# Design review: a minibinder against a phytocyanin domain-containing protein

The target is a phytocyanin domain-containing protein from leotiomyceta.

Target sequence: MLSFSSTMVFTATLLSTLTNAIAIPPSTINPTGVIHRITAGSTTANSGLHFEPENVVALPGDLIEFHFLPKAHSVVQSSFAQPCAPLNTPDAFFSGFNFNTTAGEAPNVFTFMVKDTKPMWFYCSQTNGDHCQRGMSGVINQDFSDNEKTLAKYKEAAKGTVTKQPSVNPAKSQGGEIKPNVPL

Starting binder: MKFYYRTKNKKAKKKAEKLAKKYGVSKELLAELQKLLKKSPKEFIKNKKMRKILYAVQEEYQEKKKQ

Backbone model:
């Protein structure tokens, strides 16, 4: 008697799981229409080893849009605890080295939607010049009431690290889209 | 045709400046706005005035960090 009930439960569970996976849409975070532009690289700050702005407060539904200046930068999501190393989750963002340019902004941008209010720490993984160790990092949604997890403390901890790449393939990207850079 | 970078709403910017003066530096004001956001995220996001104030306050914070 339990074998018949168990067999029907397994069959119904499998079908229900497949139906739920097919029928359940992605997260329904409503777009706000707001775009936060972050420039990777600089003509004036920190010998070019800089994200501007480097500290951004964004709401769920906002877009983040990384624009790339010379020469060869990336953006890679990190944890606070391990500066200059990638966050090892399937939804972590990293841009790859897809935006090398010699003048002005690269012809493409890297973009994603903010999903929640959790802090997202990030760094440039360019090793020629030790960009992350020299302070090329930023944060989205730093908790300003937390005096221990700050961008300044991330940058200080980064000085003693060795940069890690998010992929053996330097062109691989994850957690965002590469789109044409549309001039303002 | 989206473009974005800086708040263009002068009323929201002046309101953010008045609040920053009342609470001291923009960092403390950002912390208070974040508390409100975490307490009622859907209501905060629906409030266009609160969103404009948040963005204006963070722009003031970002500008001061450059100096």

All structures and binding outcomes described here come from computation, and none has been measured.

## Trial 1: Tyr55→Phe

Tyr55, in binder helix 4, lies against target Val34, His36 and Leu59 and hydrogen-bonds to Asp62. Mutating it to Phe is predicted to be severely damaging, so the starting design remains the incumbent. The variant cannot be placed reliably. Since only a hydroxyl is removed, the bond to Asp62 probably matters greatly.

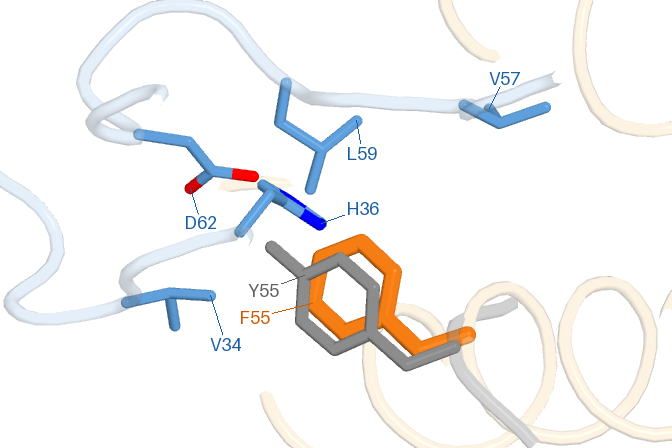
Tyr55→Phe overlaid on the earlier pose, with the old side chain gray, the new one orange and target Val34, His36, Leu59 and Asp62 blue. The close-ups each come from a single predicted structure, whose polar contacts are dashed; the description keeps to bonds found in a majority of the models.

## Trial 2: Gln62→His

Further along helix 4, Gln62 touches target Pro53 and hydrogen-bonds to the Asn55 backbone. His is predicted to weaken binding sharply and is dropped. The hydrogen bond survives, but the binder shifts and its Tyr61 leaves target Phe144, perhaps because the rigid ring fits poorly.

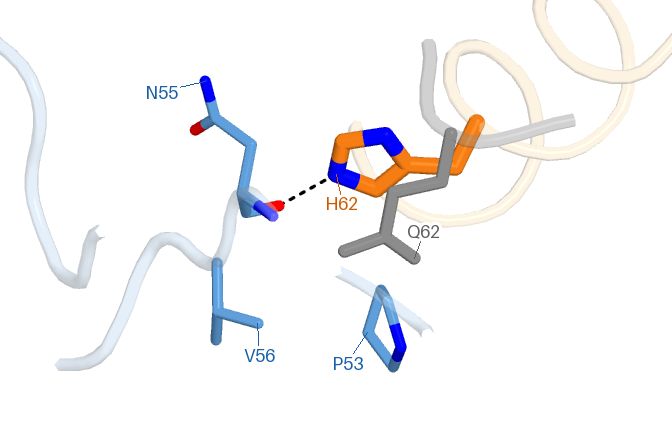
Gln62→His beside target Pro53, Asn55 and Val56.

## Trial 3: Gln58→Phe

Gln58, also in helix 4, rests on target Val57 and hydrogen-bonds to its backbone. Phe is predicted to be highly damaging and is rejected. The ring reaches target Asn55, Val56, Val57 and Phe144, while binder Gln62 and Lys66 lose packing against target Pro53 and Glu52. Wider contact apparently cannot make up for placing a bulky, nonpolar group against polar backbone.

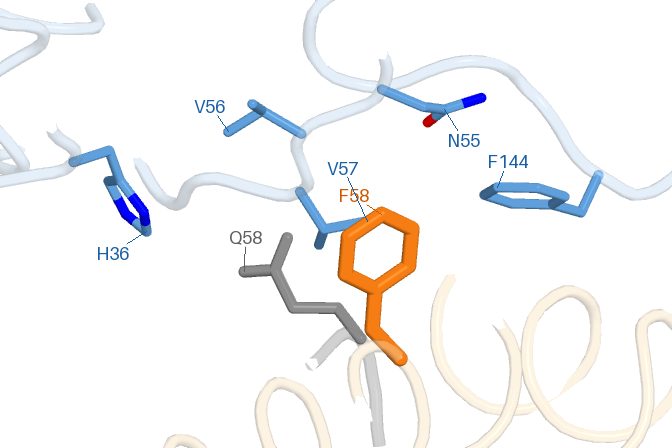
Gln58→Phe among target Asn55, Val56, Val57 and Phe144.

## Trial 4: Arg51→Trp

Arg51 of helix 4 leans on target Leu59. With Trp here, binding is predicted to weaken greatly, and the incumbent stays. No dependable complex emerges, so contacts offer no explanation, though an indole may be too broad to replace a flexible chain.

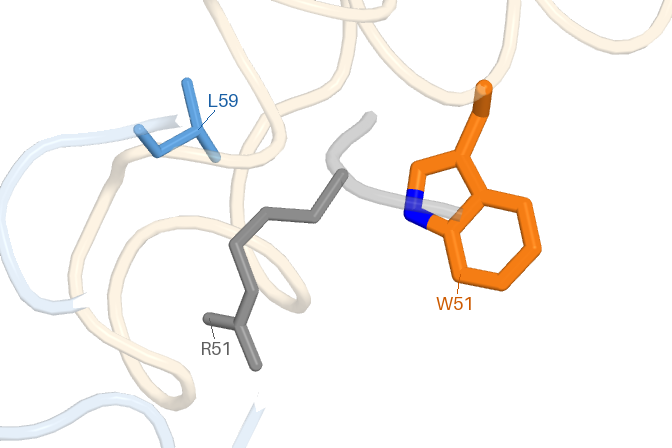
Arg51→Trp superimposed on the earlier pose near target Leu59.

## Trial 5: Phe3→Glu, Leu54→Tyr and Gln62→Asn

Binder loop residue Phe3 has no lasting target contact. In helix 4, Leu54 meets target Val57 and Leu59, and Gln62 meets target Pro53 and Asn55. Together the mutations are predicted to be advantageous, and this variant becomes the incumbent.

In a shifted pose, Tyr54 keeps the same partners and Asn62 keeps the bond to the Asn55 backbone without touching Pro53. Binder Lys66 loses its packing against target Glu52. The tyrosine may cover the hydrophobic patch better, but no mutation can be credited alone.

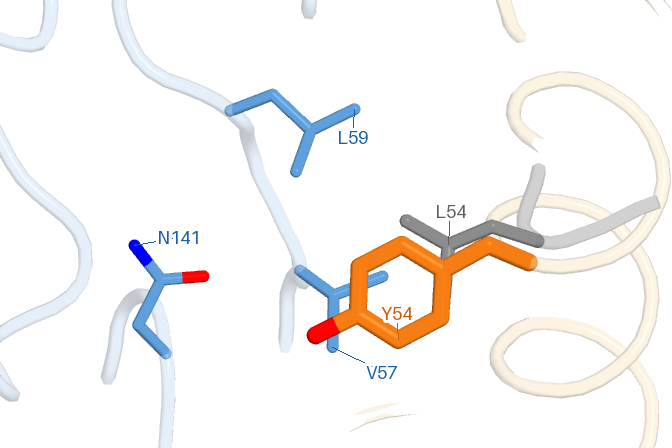
Leu54→Tyr with target Val57, Leu59 and Asn141.

## Trial 6: Glu3→Val, Leu30→Lys and Gln58→Tyr

Binder Glu3 has no regular partner, Leu30 in helix 2 touches target Phe144, and binder Gln58 sits against target Val56 and Val57. The set is predicted to weaken binding drastically and is discarded. Its placement is uncertain. A charge beside Phe144 or another ring at position 58 could be responsible.

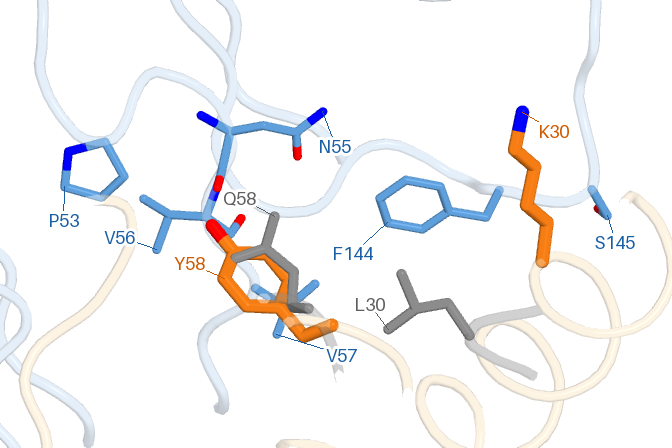
Gln58→Tyr and Leu30→Lys overlaid on the earlier pose, near target Val56, Val57 and Phe144.

## Trial 7: Lys27→Glu

Lys27 in helix 2 contacts target Phe144 and hydrogen-bonds to Asn147. Reversing its charge is predicted to be tolerated, without displacing the incumbent. Glu27 still touches Phe144 but loses the hydrogen bond, suggesting that neither the bond nor the positive charge is essential.

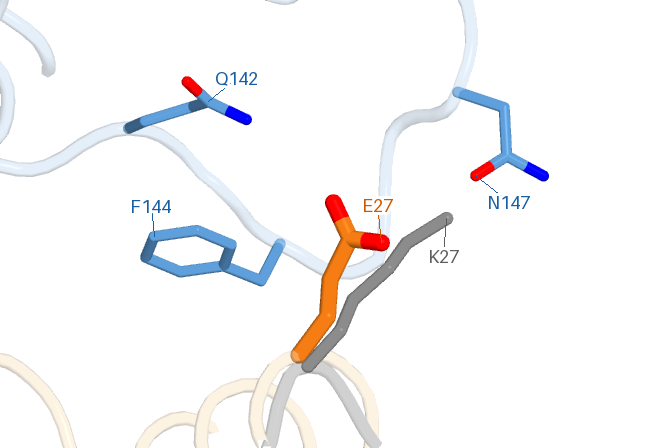
Lys27→Glu beside target Gln142, Phe144 and Asn147.

## Trial 8: Val25→Ser

Val25, in the loop before helix 2, makes no persistent target contact. Ser is predicted to strengthen binding and joins the incumbent. It has no partner either, but elsewhere binder Lys2 gains a salt bridge to target Glu65, and binder Tyr4 gains contact with target Ile35 and a hydrogen bond to Glu65. The effect seems indirect, possibly through the way the loop settles.

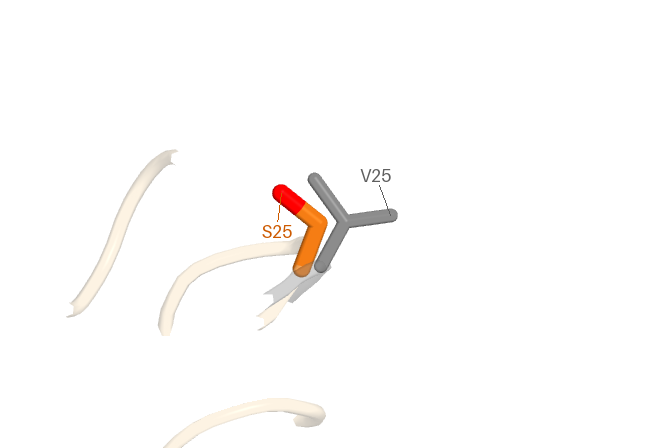
Val25→Ser, with no target residue near enough to show.

## Trial 9: Leu19→Phe, Leu36→Thr and Tyr54→Asp

Leu19 in helix 1 has no stable target contact, Leu36 in helix 2 touches target Leu2, and binder Tyr54 covers target Val57 and Leu59. Predicted to be very damaging, the combination is not kept. It finds no reliable binding position. A carboxylate on the hydrophobic patch is a plausible cause, although the other mutations may contribute.

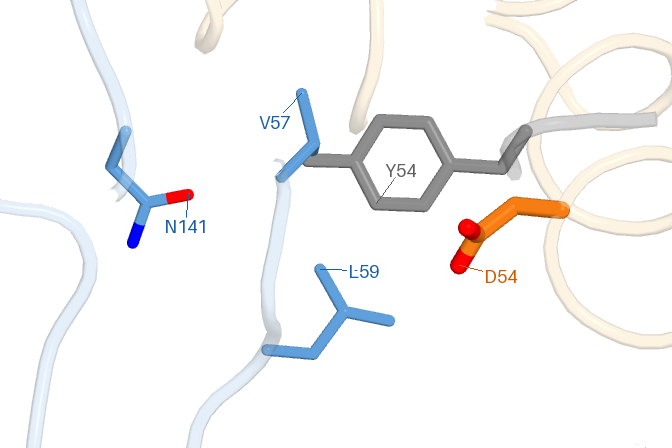
Tyr54→Asp near target Val57, Leu59 and Asn141.

## Trial 10: Lys2→Arg

Near the binder's N terminus, Lys2 touches target Ile35 and forms a salt bridge with Glu65. Arg is predicted to leave binding about the same, so Lys stays. Arg2 retains only the Ile35 contact, which suggests the salt bridge is dispensable.

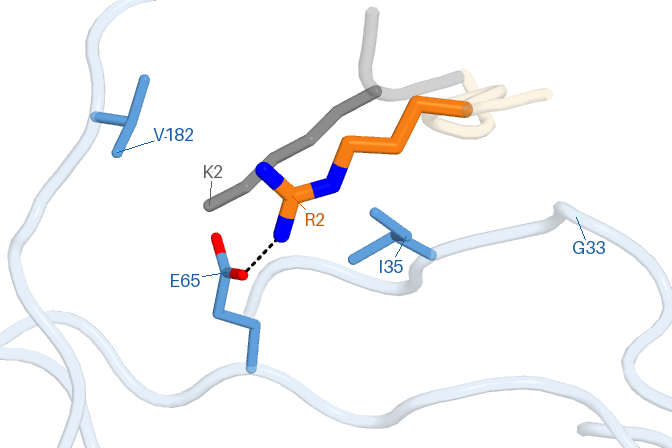
Lys2→Arg with target Gly33, Ile35, Glu65 and Val182.

## Trial 11: Leu37→Val, Tyr54→Leu and Asn62→Leu

Leu37 in helix 2 contacts target Leu59 and Thr117. Binder Tyr54 lies over target Val57 and Leu59, and binder Asn62 bonds to the target's Asn55 backbone. These mutations are predicted to weaken binding markedly, and the incumbent holds.

Val37 loses Thr117, Leu54 keeps its partners, and Leu62 only grazes Asn55. The binder moves, picking up target Phe10, Leu14 and Leu18. Losing the ring at 54, the hydrogen bond at 62 or both may explain the result.

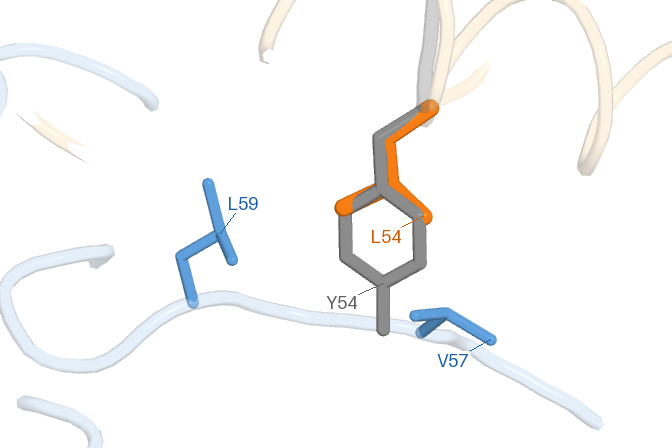
Tyr54→Leu by target Val57 and Leu59, with the old binder overlaid on the new pose.

## Trial 12: Leu37→Val

Binder Leu37, against target Leu59 and Thr117, is now shortened alone. Val is predicted to be tolerated but is not adopted. It keeps Leu59 and loses Thr117, and a backbone bond between binder Glu3 and target Ile35 disappears. This points to positions 54 and 62 in the previous trial.

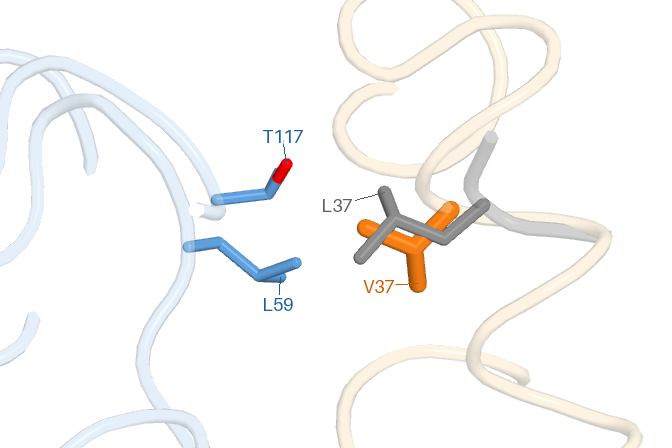
Leu37→Val beside target Leu59 and Thr117.

## Trial 13: Pro41→Met

Pro41 in helix 3 has no consistent target partner. Met is predicted to be neutral, leaving the incumbent in place. It brushes target Pro60 and Thr117, probably too lightly to matter.

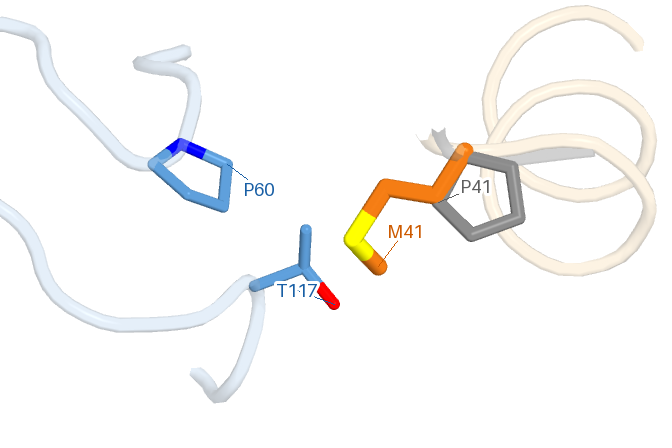
Pro41→Met near target Pro60 and Thr117.

## Trial 14: Lys52→Phe

Lys52 in helix 4 makes no sustained target contact. Predicted binding hardly changes with Phe, and Lys is retained. The ring reaches target Val34, but the binder shifts and its Tyr4 loses packing against target Glu65. Gain and loss may cancel.

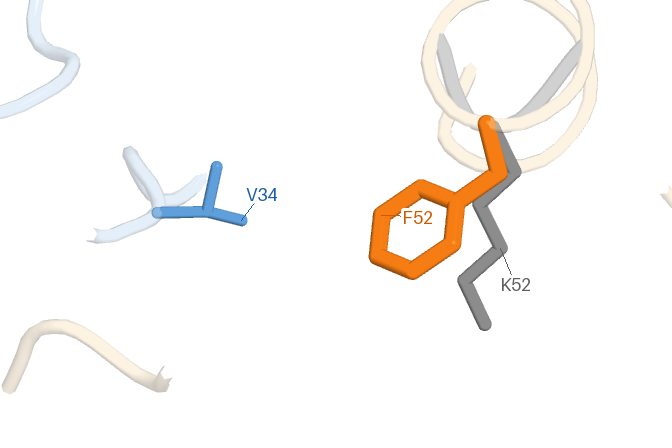
Lys52→Phe by target Val34, with the old binder superimposed on the new pose.

## Trial 15: Tyr23→Leu, Leu33→Trp and Asn62→Leu

Tyr23 in helix 1 lacks a regular target contact, Leu33 in helix 2 skims target Leu2, and binder Asn62 bonds to the target's Asn55 backbone. The combination is predicted to be strongly damaging and is set aside.

Neither Leu23 nor Trp33 engages the target, while Leu62 touches Asn55 without the hydrogen bond. Its recurrence from trial 11 makes Leu62 a suspect, though the other mutations could disturb the binder's fold.

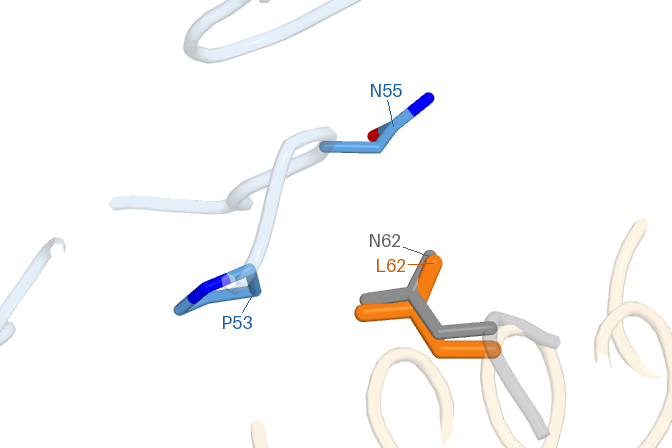
Asn62→Leu beside target Pro53 and Asn55.

## Trial 16: Lys2→Arg, Pro41→Met and Lys52→Phe

Of these binder residues, only Lys2 has steady partners, target Ile35 and Glu65. Combining the mutations is predicted to be tolerated, and the incumbent is unchanged. Arg2 keeps Ile35 without the salt bridge, Met41 grazes target Pro60 and Thr117, and Phe52 meets target Val34. These contacts seem no more useful together than apart.

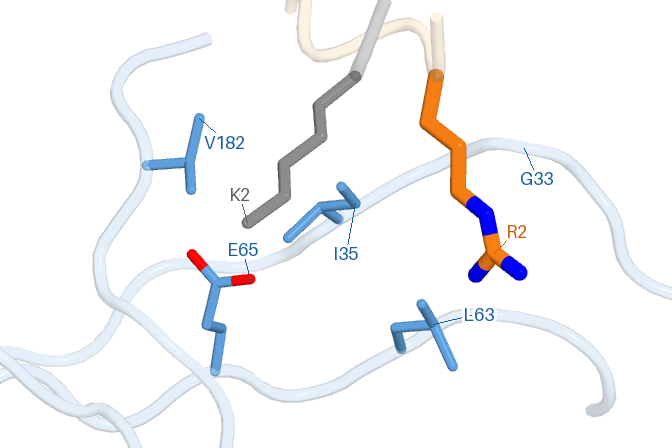
Lys2→Arg among target Ile35, Leu63 and Glu65.

## Trial 17: Lys39→Ala

Lys39 in helix 2 has no lasting target contact. Ala is predicted to make little difference and is not carried forward. The pose moves and Ala39 lightly touches target Leu15, a contact that probably adds little.

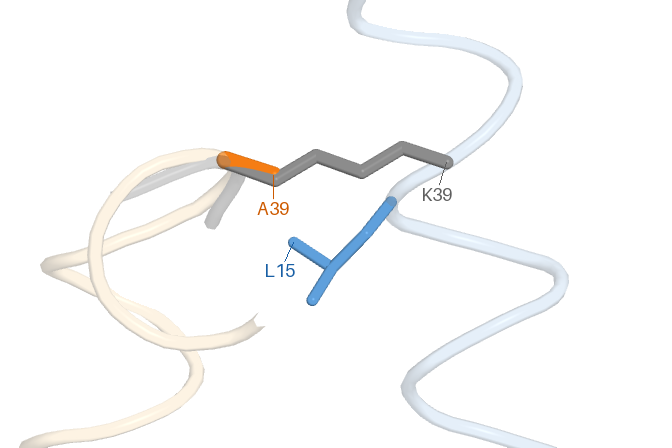
Lys39→Ala near target Leu15, with the old binder overlaid on the new pose.

## The final design

The best design is the incumbent from trial 8, carrying Phe3→Glu, Val25→Ser, Leu54→Tyr and Gln62→Asn. These mutations together are predicted to strengthen binding greatly over the start, and the interface is modelled with confidence.

Final binder: MKEYYRTKNKKAKKKAEKLAKKYGSSKELLAELQKLLKKSPKEFIKNKKMRKIYYAVQEEYNEKKKQ

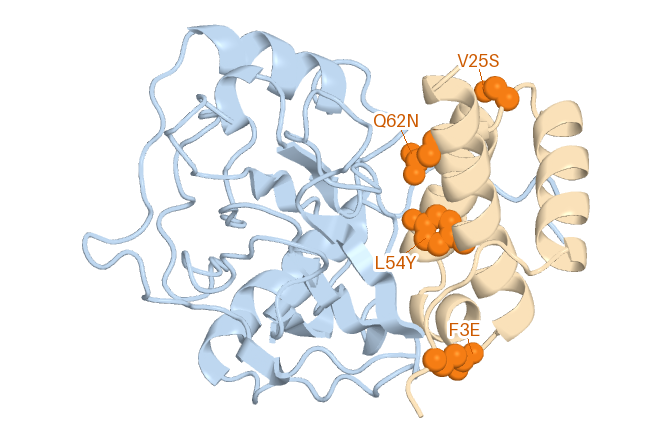
The final complex, with the target pale blue, the binder pale orange and the side chains that differ from the start as orange spheres.

## What this target wants

The predictions favor hydrophobic cover over target Val57 and Leu59, supplied by binder Leu37, Phe44, Ile45, Tyr54 and Tyr55 along with the flexible Arg51. Val also serves at 37, while the support for Tyr54 comes only from combined mutations. Target Phe144 forms another patch, surrounded by binder Lys27, Leu30, Ala31 and Tyr61.

They also favor well-placed polar groups along helix 4: the Tyr55 hydroxyl toward target Asp62, and amides at 58 and 62 toward the backbone of target Asn55 and Val57. The binder's Glu3 and Tyr5 pair backbone to backbone with target Ile35. Binder Gln34 bonds to the backbone of target Gln142 and Phe144, and binder Lys38 forms a salt bridge with target Asp143, although no trial tests either.

The models argue against Phe at 55 or 58, Trp at 51 and His at 62. Lys at 30, Asp at 54, Tyr at 58 and Leu at 62 are also suspect, but none is tested alone. Positions 2, 27, 39, 41 and 52 accept the substitutions tried with no predicted gain, whereas a small, polar Ser at 25 is favored even without a target contact.